# Mutating an antibody Fv against a response regulator receiver protein

The target is a response regulator receiver protein from Geobacteraceae.

Target sequence: MARILLIDDDPQVRTVLKGFLQIGGHRVIEAENGRQGQRRLLDEQVDLVITDIVMPESDGFEVIMSSARKDSSLKIIAITGGSPNLTQQTLLTIAQRMPVSKVLAKPVTCEVLLTAVQDALAATAPQQLL

Starting Fv, with heavy (HC) and light (LC) chains each numbered sequentially: VH: QVQLVQSGAEVKKPGSSVKVSCKASGGSFSRSRIHWVRQAPGQGLEWIGRIFPSDGYTNYNQKFKGRATITADKSTSTAYMELSSLRSEDTAVYYCARGDSGFDFSFAYWGQGTLVTVSS VL: QIQLTQSPSSLSASVGDRVTITCSASSSIFGVYWYQQKPGKAPKAWIYYTDLLHSGVPSRFSGSGSGTDYTLTISSLQPEDFATYYCQQLGDTPLTFGGGTKVEIK

This is the structural model for those sequences.
């Protein structure tokens, strides 16, 4: 059981992903944008961050970077579906260079998400640029 | 498709203020982030700060905190940067720039620039 | 704050030359953006995330690097490539740029 901060500006996607994480026995703390997510990190104990990268009113890469700087032991999973101007493949390529445990492509299945969470939480070393 | 059009050049005296406008067209203004970057003559680029037009949230380079004020008007799709207590070192071309699809660090769209000259 | 050092600050080259510009960061970063700027004009986005070319950028341009050291390379310099090139660091505020590299005709 882990406390997971879920950041996604799409309420339907966020509801689905929350449901998947609850099936895995995790406690979910929601945020609808990066700024709200950063506030949650100050107010709550969080074991893992799951964040969408492309959020029209948010800063997904800035969330990843600031979270990693603040707590190098914090686990981060990035999710992306692409954008009008950048393909999903391009965003996945970029995100793999970030201090994240895993990068997932939308749509995300329950099995894929819970496996990624398990793998991220099992790692003992701080996130590293590889 | 996305265009950023800035207000015209200005000549200012030391100690005064300047307010530069940046009108956006194409794409969603309220779902974007507007950055301000300046360039002194013969020098490089320097980030001033940004605004999120959706809620007016701002971040400033600490160098300009207290002197720079960035605002946005969603109804006119226009961002503004005001710099107070002007000095000769503030003589520069001031650009507004916009990231691409929520990426702050990709300045895909730039205004044409506004020359601000500060002279006694 | 992450400081970016570009080298050289300027260079003179002939049409057809291979040109390499470097960008060194004060600490490890996840990549750089490159901009091209011609006199009297705003910068143009040129290369995304180290090595991804912006739409319309000729294939003679390439980027590479990781950690603290990044490069922009022009395989065969053309007349329209004479400009100043800036790198920008990815993912940390305040956002910072390199000092620029001016590429001039010999």
């Amino acid at each position: 059981m882990a406390r997971i901060l879920l950041i996604d500006d799409d309420p339907q996607v966020r509801t689905v992903l929350k449901g998947f994480l609850q099936i895995g026995g995790h406690r979910v703390i929601e945020a609808e944008n990066g700024r709200q997510g950063q506030r949650r990190l100050l107010d709550e104990q969080v074991d893992l961050v799951i964040t969408d990268i492309v959020m029209p009113e948010s800063d997904g890469f800035e969330v990843i970077m600031s979270s990693a700087r603040k707590d190098s032991s914090l686990k981060i999973i990035a999710i992306t579906g692409g954008s009008p101007n950048l393909t999903q493949q391009t965003l996945l390529t970029i995100a793999q260079r970030m201090p994240v445990s895993k990068v997932l492509a939308k749509p995300v299945t329950c099995e894929v998400l819970l496996t990624a969470v398990q793998d991220a939480l099992a790692a003992t070393a701080p996130q590293q640029l590889l | 498709q996305v265009q950023l059009v800035q207000s015209g050049a200005e000549v200012k005296k030391p100690g005064s203020s300047v307010k530069v406008s940046c009108k956006a067209s194409g794409g969603s203004f309220s779902r974007s982030r507007i950055h301000w970057v300046r360039q002194a003559p013969g020098q490089g680029l320097e980030w001033i700060g940004r605004i999120f037009p959706s809620d007016g949230y701002t971040n400033y380079n600490q160098k300009f905190k207290g002197r720079a004020t960035i605002t946005a008007d969603k109804s006119t799709s226009t961002a503004y940067m005001e710099l107070s207590s002007l000095r000769s070192e503030d003589t520069a071309v001031y650009y507004c720039a916009r990231g691409d699809s929520g990426f702050d660090f990709s300045f895909a769209y730039w205004g044409q620039g506004t020359l601000v000259t500060v002279s006694s | 704050q992450i400081q970016l050092t570009q080298s050289p600050s300027s260079l003179s080259a002939s049409v057809g030359d291979r040109v390499t510009i470097t960008c060194s960061a004060s600490s490890s970063i996840f990549g750089v953006y490159w901009y091209q700027q011609k006199p009297g004009k705003a910068p143009k986005a040129w290369i995304y995330y180290t090595d991804l070319l912006h739409s319309g950028v000729p294939s003679r341009f390439s980027g590479s690097g990781s950690g603290t050291d990044y490069t922009l390379t022009i395989s065969s310099l053309q007349p329209e490539d004479f400009a100043t090139y800036y790198c920008q660091q990815l993912g940390d505020t305040p956002l910072t740029f390199g000092g620029g590299t001016k590429v001039e005709i010999k």

All structures and binding outcomes here are computed by a predictive model, and none is measured in an assay.

## Step 1: HC R31→S

The mutation replaces an arginine in CDR-H1 with a small, neutral serine. The starting Fv cannot be placed reliably on the target, so the arginine has no known partners.

HC R31→S in the binder leaves predicted binding about as it is. The variant's placement is also uncertain, and there are no contacts to interpret. The starting design remains the template, the design on which the next mutation is made.

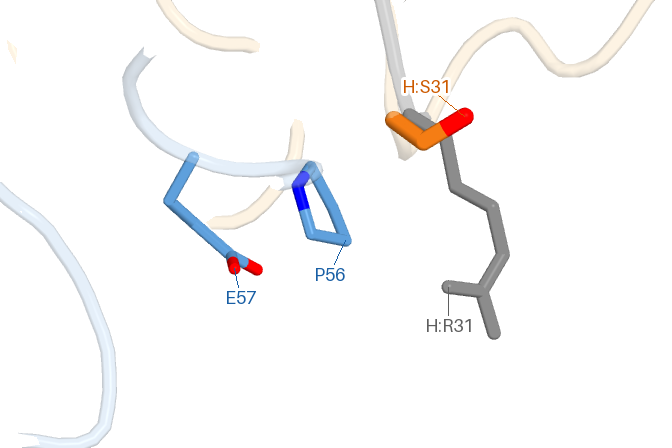
HC R31→S, with the old side chain in gray, the new one in orange, and target P56 and E57 in blue. These views use one predicted model apiece and draw its polar contacts as dashes; the text counts only contacts that most of the models share.

## Step 2: HC F52→Y

This mutation adds a hydroxyl to a CDR-H2 ring whose contacts in the template are undefined. Predicted engagement of the target by the HC F52→Y variant intensifies.

The Fv now takes a defined position, with HC Y52 against target R35 and E57. A ring with a polar tip may suit these charged neighbours, although no hydrogen bond shows that the hydroxyl itself is needed. The variant becomes the template.

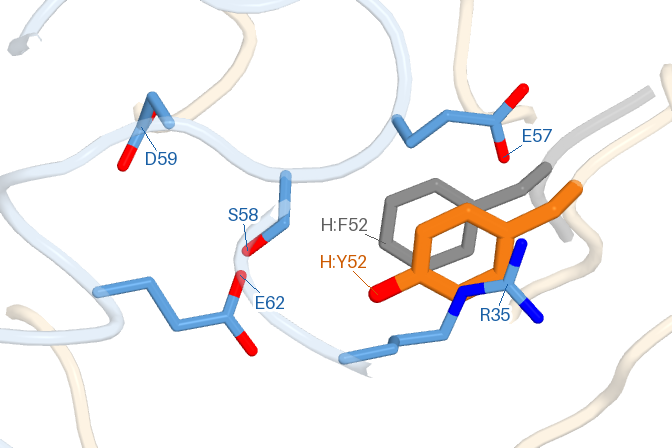
HC F52→Y with target R35, E57, S58, D59 and E62.

## Step 3: LC Y48→P/G91→Y

Framework residue LC Y48 rests against target L86, while LC G91 in CDR-L3 grazes target M65 and S66. Consider LC Y48→P/G91→Y, which tends to worsen binding in the prediction.

The complex loses its defined arrangement, so new contacts cannot be assigned. Proline may distort the framework as it removes the ring, or tyrosine may be too large for the space around the glycine. The step does not separate these possibilities, and neither mutation is kept.

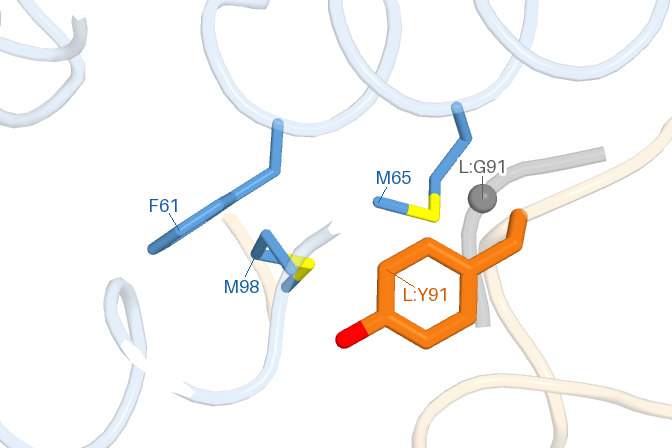
LC G91→Y with target F61, M65 and M98.

## Step 4: HC S32→Y

HC S32 in CDR-H1 makes only glancing contact with target P56. Next to the template, the HC S32→Y variant is predicted to bind the target far better.

The tyrosine itself only brushes target E57, but its neighbours close in on that residue. HC R31 forms a backbone-to-backbone hydrogen bond with it, and HC R33 and P53 settle against it. In exchange, HC R33 loses its salt bridge to target D59, HC F105 leaves that same aspartate, and LC D92 no longer lies against target R69. The gain is probably indirect, with the larger side chain bracing CDR-H1 in a shape that fits the target loop. HC Y32 joins the template.

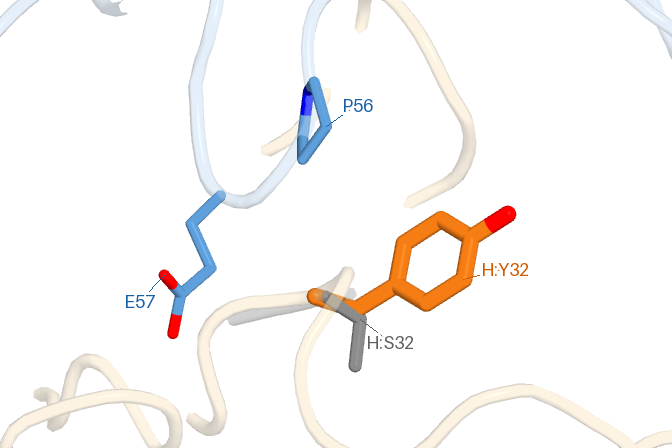
HC S32→Y with target P56 and E57.

## Step 5: HC R33→G/LC Y49→V

HC R33 lies along target E57 and forms a salt bridge with target E62. LC Y49, in CDR-L2, sits against target F61, I94 and M98 and has a backbone hydrogen bond with target R97. After HC R33→G/LC Y49→V, the modelled binder holds on to the target far more loosely than the template does.

HC G33 has no lasting contact, and LC V49 reaches only target I94. HC P53 and S54 also let go of target E57. The variant gives up both a charge pair and much of its cover over a hydrophobic patch, and either loss could account for the drop. The template is unchanged.

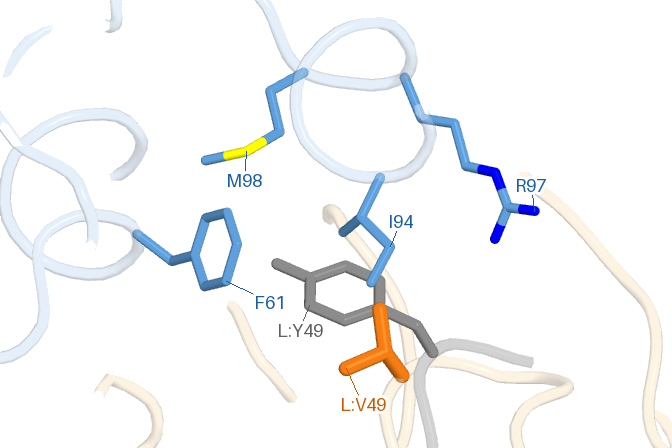
LC Y49→V with target F61, I94, R97 and M98.

## Step 6: HC Y52→N/LC G91→E

HC Y52 leans on target R35 and E57, and LC G91 just reaches target M65. HC Y52→N/LC G91→E, applied to this binder, yields a much looser predicted binder of the target.

HC N52 stays against target E57 and hydrogen-bonds to it, but misses target R35. LC E91 presses on target M65, and HC F105 picks up target F61. Meanwhile HC P53 and S54 lose target E57, and HC D100 loosens its contact with target N85. The new hydrogen bond may be a poor trade for the ring, or a carboxylate may be costly to bury beside methionine. Both mutations are dropped.

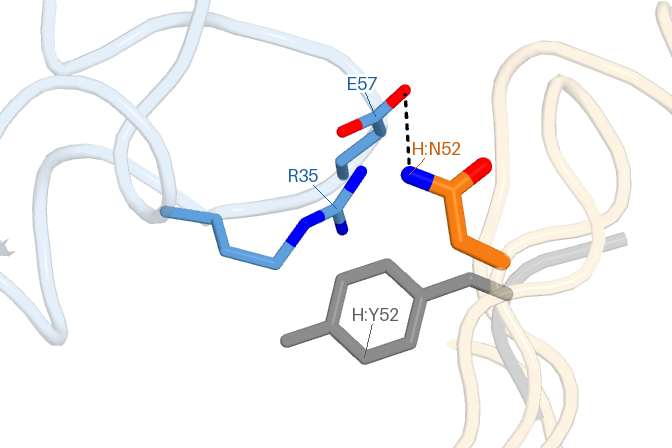
HC Y52→N with target R35 and E57.

## Step 7: HC R50→Y/LC Y49→W

HC R50 in CDR-H2 forms a salt bridge with target E62. LC Y49 covers target F61, I94 and M98 and hydrogen-bonds with target R97. HC R50→Y/LC Y49→W in the binder greatly weakens computed binding.

The Fv no longer has a reliable position, so the reason must be inferred from the template. Tyrosine cannot replace the positive charge facing target E62, and tryptophan may overfill the space at LC 49. The template stands.

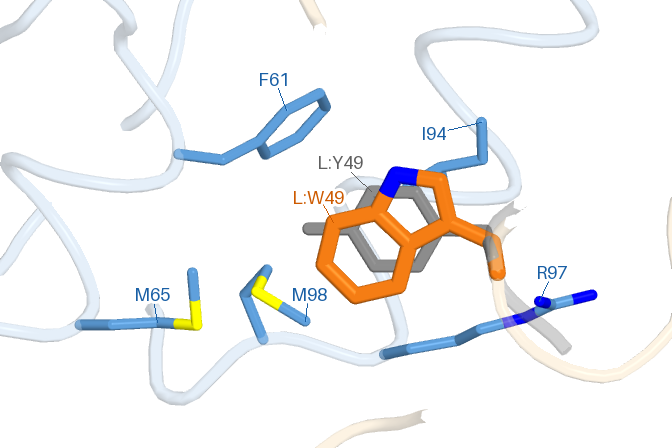
LC Y49→W with target F61, M65, I94, R97 and M98.

## Step 8: HC S101→L/LC G91→M

HC S101 in CDR-H3 skims target V54, S83 and P84, and LC G91 lightly meets target M65. Predicted engagement of the target by the HC S101→L/LC G91→M variant wanes sharply.

Both larger side chains find partners: HC L101 meets target S83, and LC M91 meets target M65 and R69. However, target E57 loses its backbone hydrogen bond with HC R31 and its contacts with HC R33 and P53. Added bulk at one site or both may lever the Fv away from that loop. The pair is not carried forward.

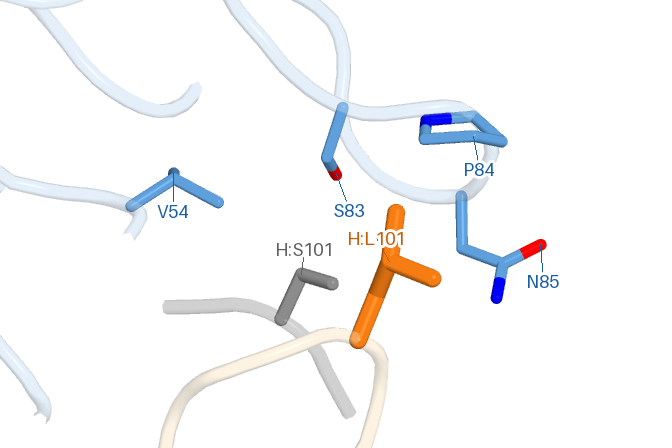
HC S101→L with target V54, S83, P84 and N85.

## Step 9: HC S101→L/D104→S

HC S101 sits at the fringe of target V54, S83 and P84. HC D104, also in CDR-H3, lies against target D59 and shares a backbone hydrogen bond with it. Consider HC S101→L/D104→S, which tends to improve modelled binding.

HC L101 now rests on target P56, and HC S104 hydrogen-bonds to target D59. LC D92 regains target R69, while HC P53 and S54 lose target E57 and HC D100 draws back from target N85. Leucine offers a nonpolar surface to the proline, and serine removes a negative charge beside an acidic residue. Either could help, and both enter the template.

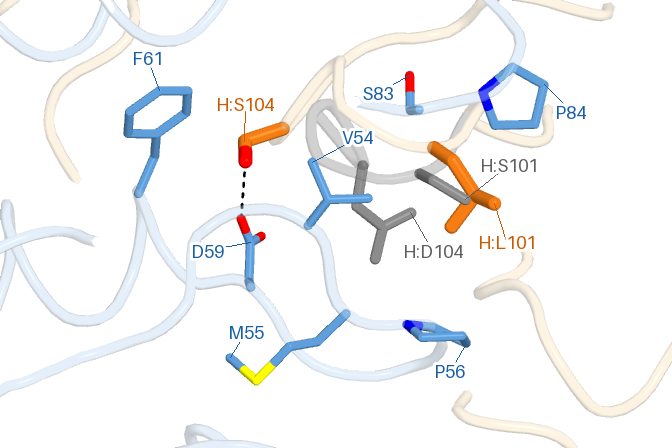
HC S101→L/D104→S with target V54, M55, P56, D59, F61, S83 and P84.

## Step 10: HC S104→D

This reversion replaces the serine that hydrogen-bonds to target D59. Next to the template, the HC S104→D variant is expected to bind the target about equally well.

The aspartate makes a backbone hydrogen bond with target D59 but brings its charge close to target D59 and E62. HC R33 gains target S58, HC P53 and S54 recover target E57, and HC F105 loses target M65. These effects may roughly cancel, and the template keeps HC S104.

Since the benefit of step 9 survives the reversion, HC L101 probably supplies most of it. That in turn points to LC M91 as the likely liability in step 8.

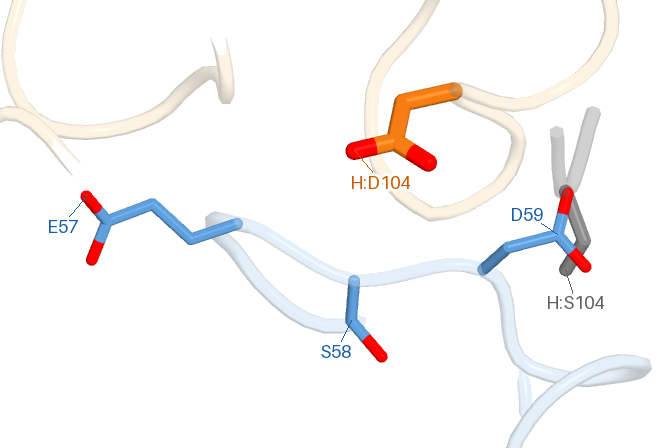
HC S104→D, with the old binder laid onto the new pose, beside target E57, S58 and D59.

## Step 11: HC R31→S

The mutation from step 1 recurs, now with HC R31 lying against target P56 and bonded backbone to backbone with target E57. After HC R31→S, the binder is predicted to hold on to the target about as tightly as the template does.

Serine retains only a faint contact with target P56. The arginine side chain therefore seems dispensable, although the contacts do not explain why the lighter touch costs so little. The template retains HC R31.

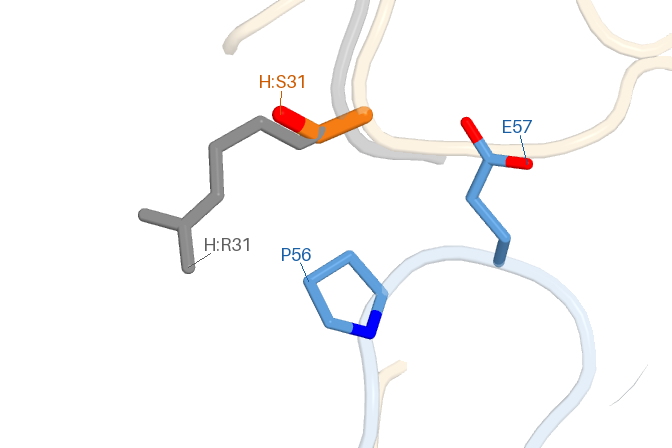
HC R31→S with target P56 and E57.

## Step 12: HC Y52→F/LC S27→K

HC Y52 contacts target R35 and E57, and LC S27 in CDR-L1 is at the edge of target R69. HC Y52→F/LC S27→K, applied to this binder, yields a binder roughly equivalent to the template in the prediction.

HC F52 keeps target R35 but not target E57. LC K27 remains peripheral, and LC L90 gains target M65. The hydroxyl that helps in step 2 may matter less now that other contacts hold the Fv in place, though compensation by the lysine cannot be excluded. Neither mutation is adopted.

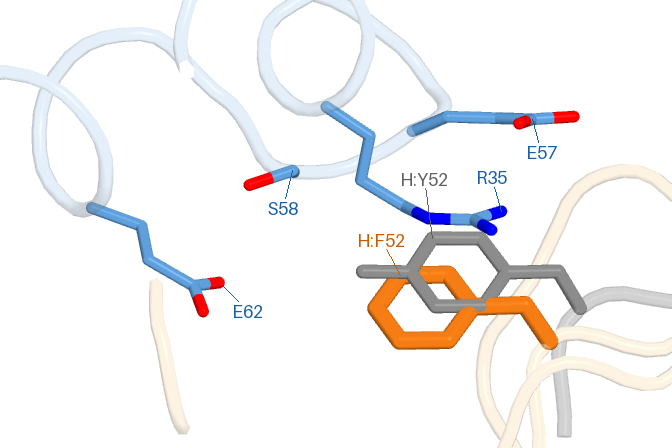
HC Y52→F with target R35, E57, S58 and E62.

## Step 13: HC L101→Y

The leucine resting on target P56 gives way to a larger aromatic residue. HC L101→Y in the binder strongly weakens predicted binding.

The tyrosine spreads across target V54, P56, S83 and P84. HC F103 also gains target L91, HC S104 hydrogen-bonds to target E62, and LC L52 reaches target I94. These added contacts do not explain the loss. One possibility is that the rigid ring fits between the target loops only by straining CDR-H3 or burying its hydroxyl without a partner. HC L101 stays.

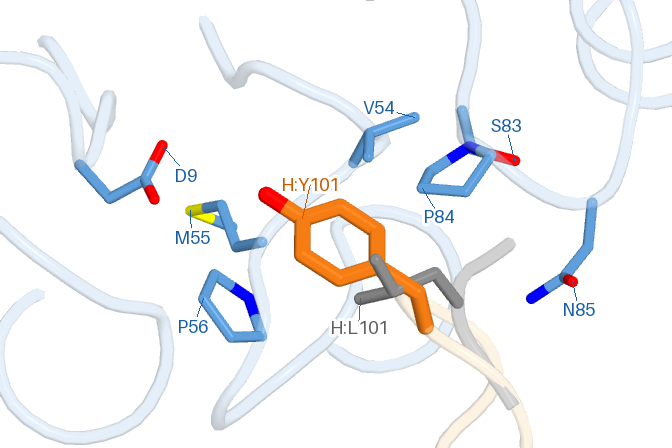
HC L101→Y with target D9, V54, M55, P56, S83, P84 and N85.

## Step 14: HC R50→L/L101→Y

In the template, HC R50 pairs with target E62 and HC L101 meets target P56. Computed engagement of the target by the HC R50→L/L101→Y variant wanes steeply.

HC L50 finds no stable partner, while HC Y101 lies over target V54, M55 and P56. New hydrogen bonds link HC F103 to target D59 and HC S104 to the backbone of target E57, and LC F30 reaches target L130. Losing the salt bridge plausibly hurts, but the tyrosine alone causes a large drop in step 13, so the cost of HC R50→L is unresolved. The template is kept.

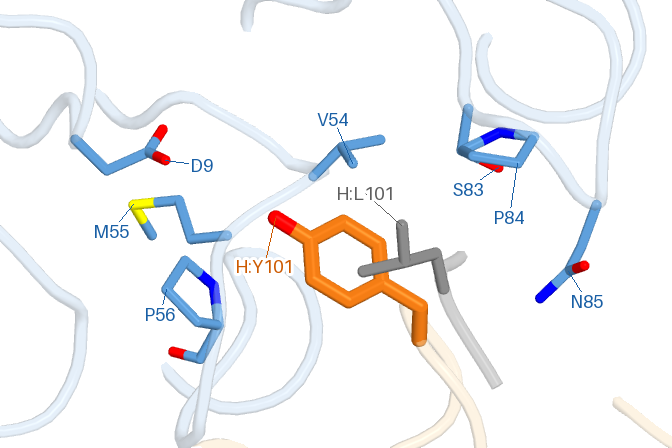
HC L101→Y beside target D9, V54, M55, P56, S83, P84 and N85.

## Step 15: HC D100→E/LC F30→Y

HC D100 in CDR-H3 hydrogen-bonds to target N85, and LC F30 in CDR-L1 nestles against target M65, M98 and P99. Consider HC D100→E/LC F30→Y, which tends to improve predicted binding.

HC E100 lies against target N85 in place of the hydrogen bond. LC Y30 keeps the same partners as the phenylalanine, and LC L90 gains target M65. Both mutations are conservative and may refine the fit, but the contacts do not show which is responsible. Both are carried forward.

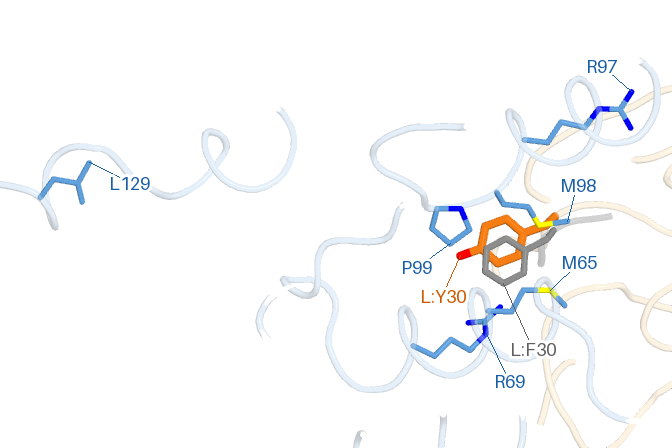
LC F30→Y with target M65, R69, R97, M98, P99 and L129.

## The resulting design

The step 15 variant is the best overall, carrying HC S32→Y/F52→Y/D100→E/S101→L/D104→S and LC F30→Y. It is predicted to bind far better than the starting Fv, and its interface is modelled with confidence.

Final sequence: VH: QVQLVQSGAEVKKPGSSVKVSCKASGGSFSRYRIHWVRQAPGQGLEWIGRIYPSDGYTNYNQKFKGRATITADKSTSTAYMELSSLRSEDTAVYYCARGELGFSFSFAYWGQGTLVTVSS VL: QIQLTQSPSSLSASVGDRVTITCSASSSIYGVYWYQQKPGKAPKAWIYYTDLLHSGVPSRFSGSGSGTDYTLTISSLQPEDFATYYCQQLGDTPLTFGGGTKVEIK

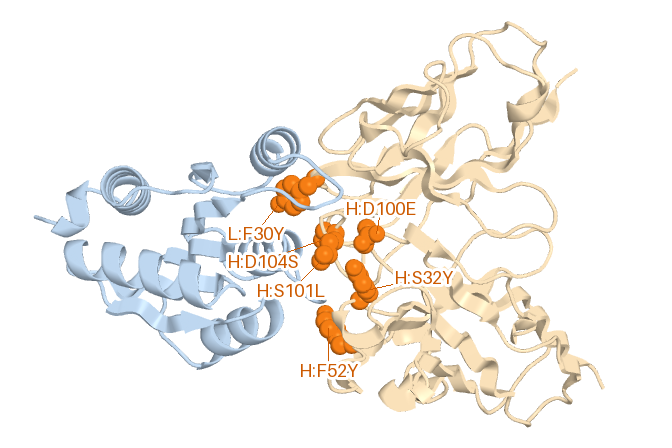
The final complex, with the target in pale blue, the binder in pale orange and the side chains that differ from the start as orange spheres.

## What this target wants from a binder

The predictions favor positive and polar groups facing the acidic stretch of target E57, D59 and E62. HC R33 forms salt bridges with target D59 and E62, HC R50 also pairs with target E62, and HC R31, S54 and S104 add hydrogen bonds along the loop. Tyrosine at HC 32 gives a large predicted gain, apparently by supporting this arrangement. Nearby, target R35 takes the rings of HC Y52 and Y57 and the negative charge of HC D55.

The hydrophobic surface of target F61, M65, I94, M98 and P99 is matched by aromatic and nonpolar side chains at LC Y30, Y49 and L90 and HC F105. At its rim, acidic LC D51 and D92 pair with target R97 and R69, respectively. In CDR-H3, leucine is the favored residue at HC 101, near target V54 and P56, while HC E100 and F103 cover the region of target N85 and L86. Serine at HC 31 and aspartate at HC 104 are tolerated.

The clearest thing to avoid is tyrosine at HC 101, which adds contacts yet weakens predicted binding. The predictions also favor keeping glycine at LC 91, arginine at HC 33 and 50, a ring at HC 52, and tyrosine at LC 48 and 49, although the evidence for each comes from paired mutations.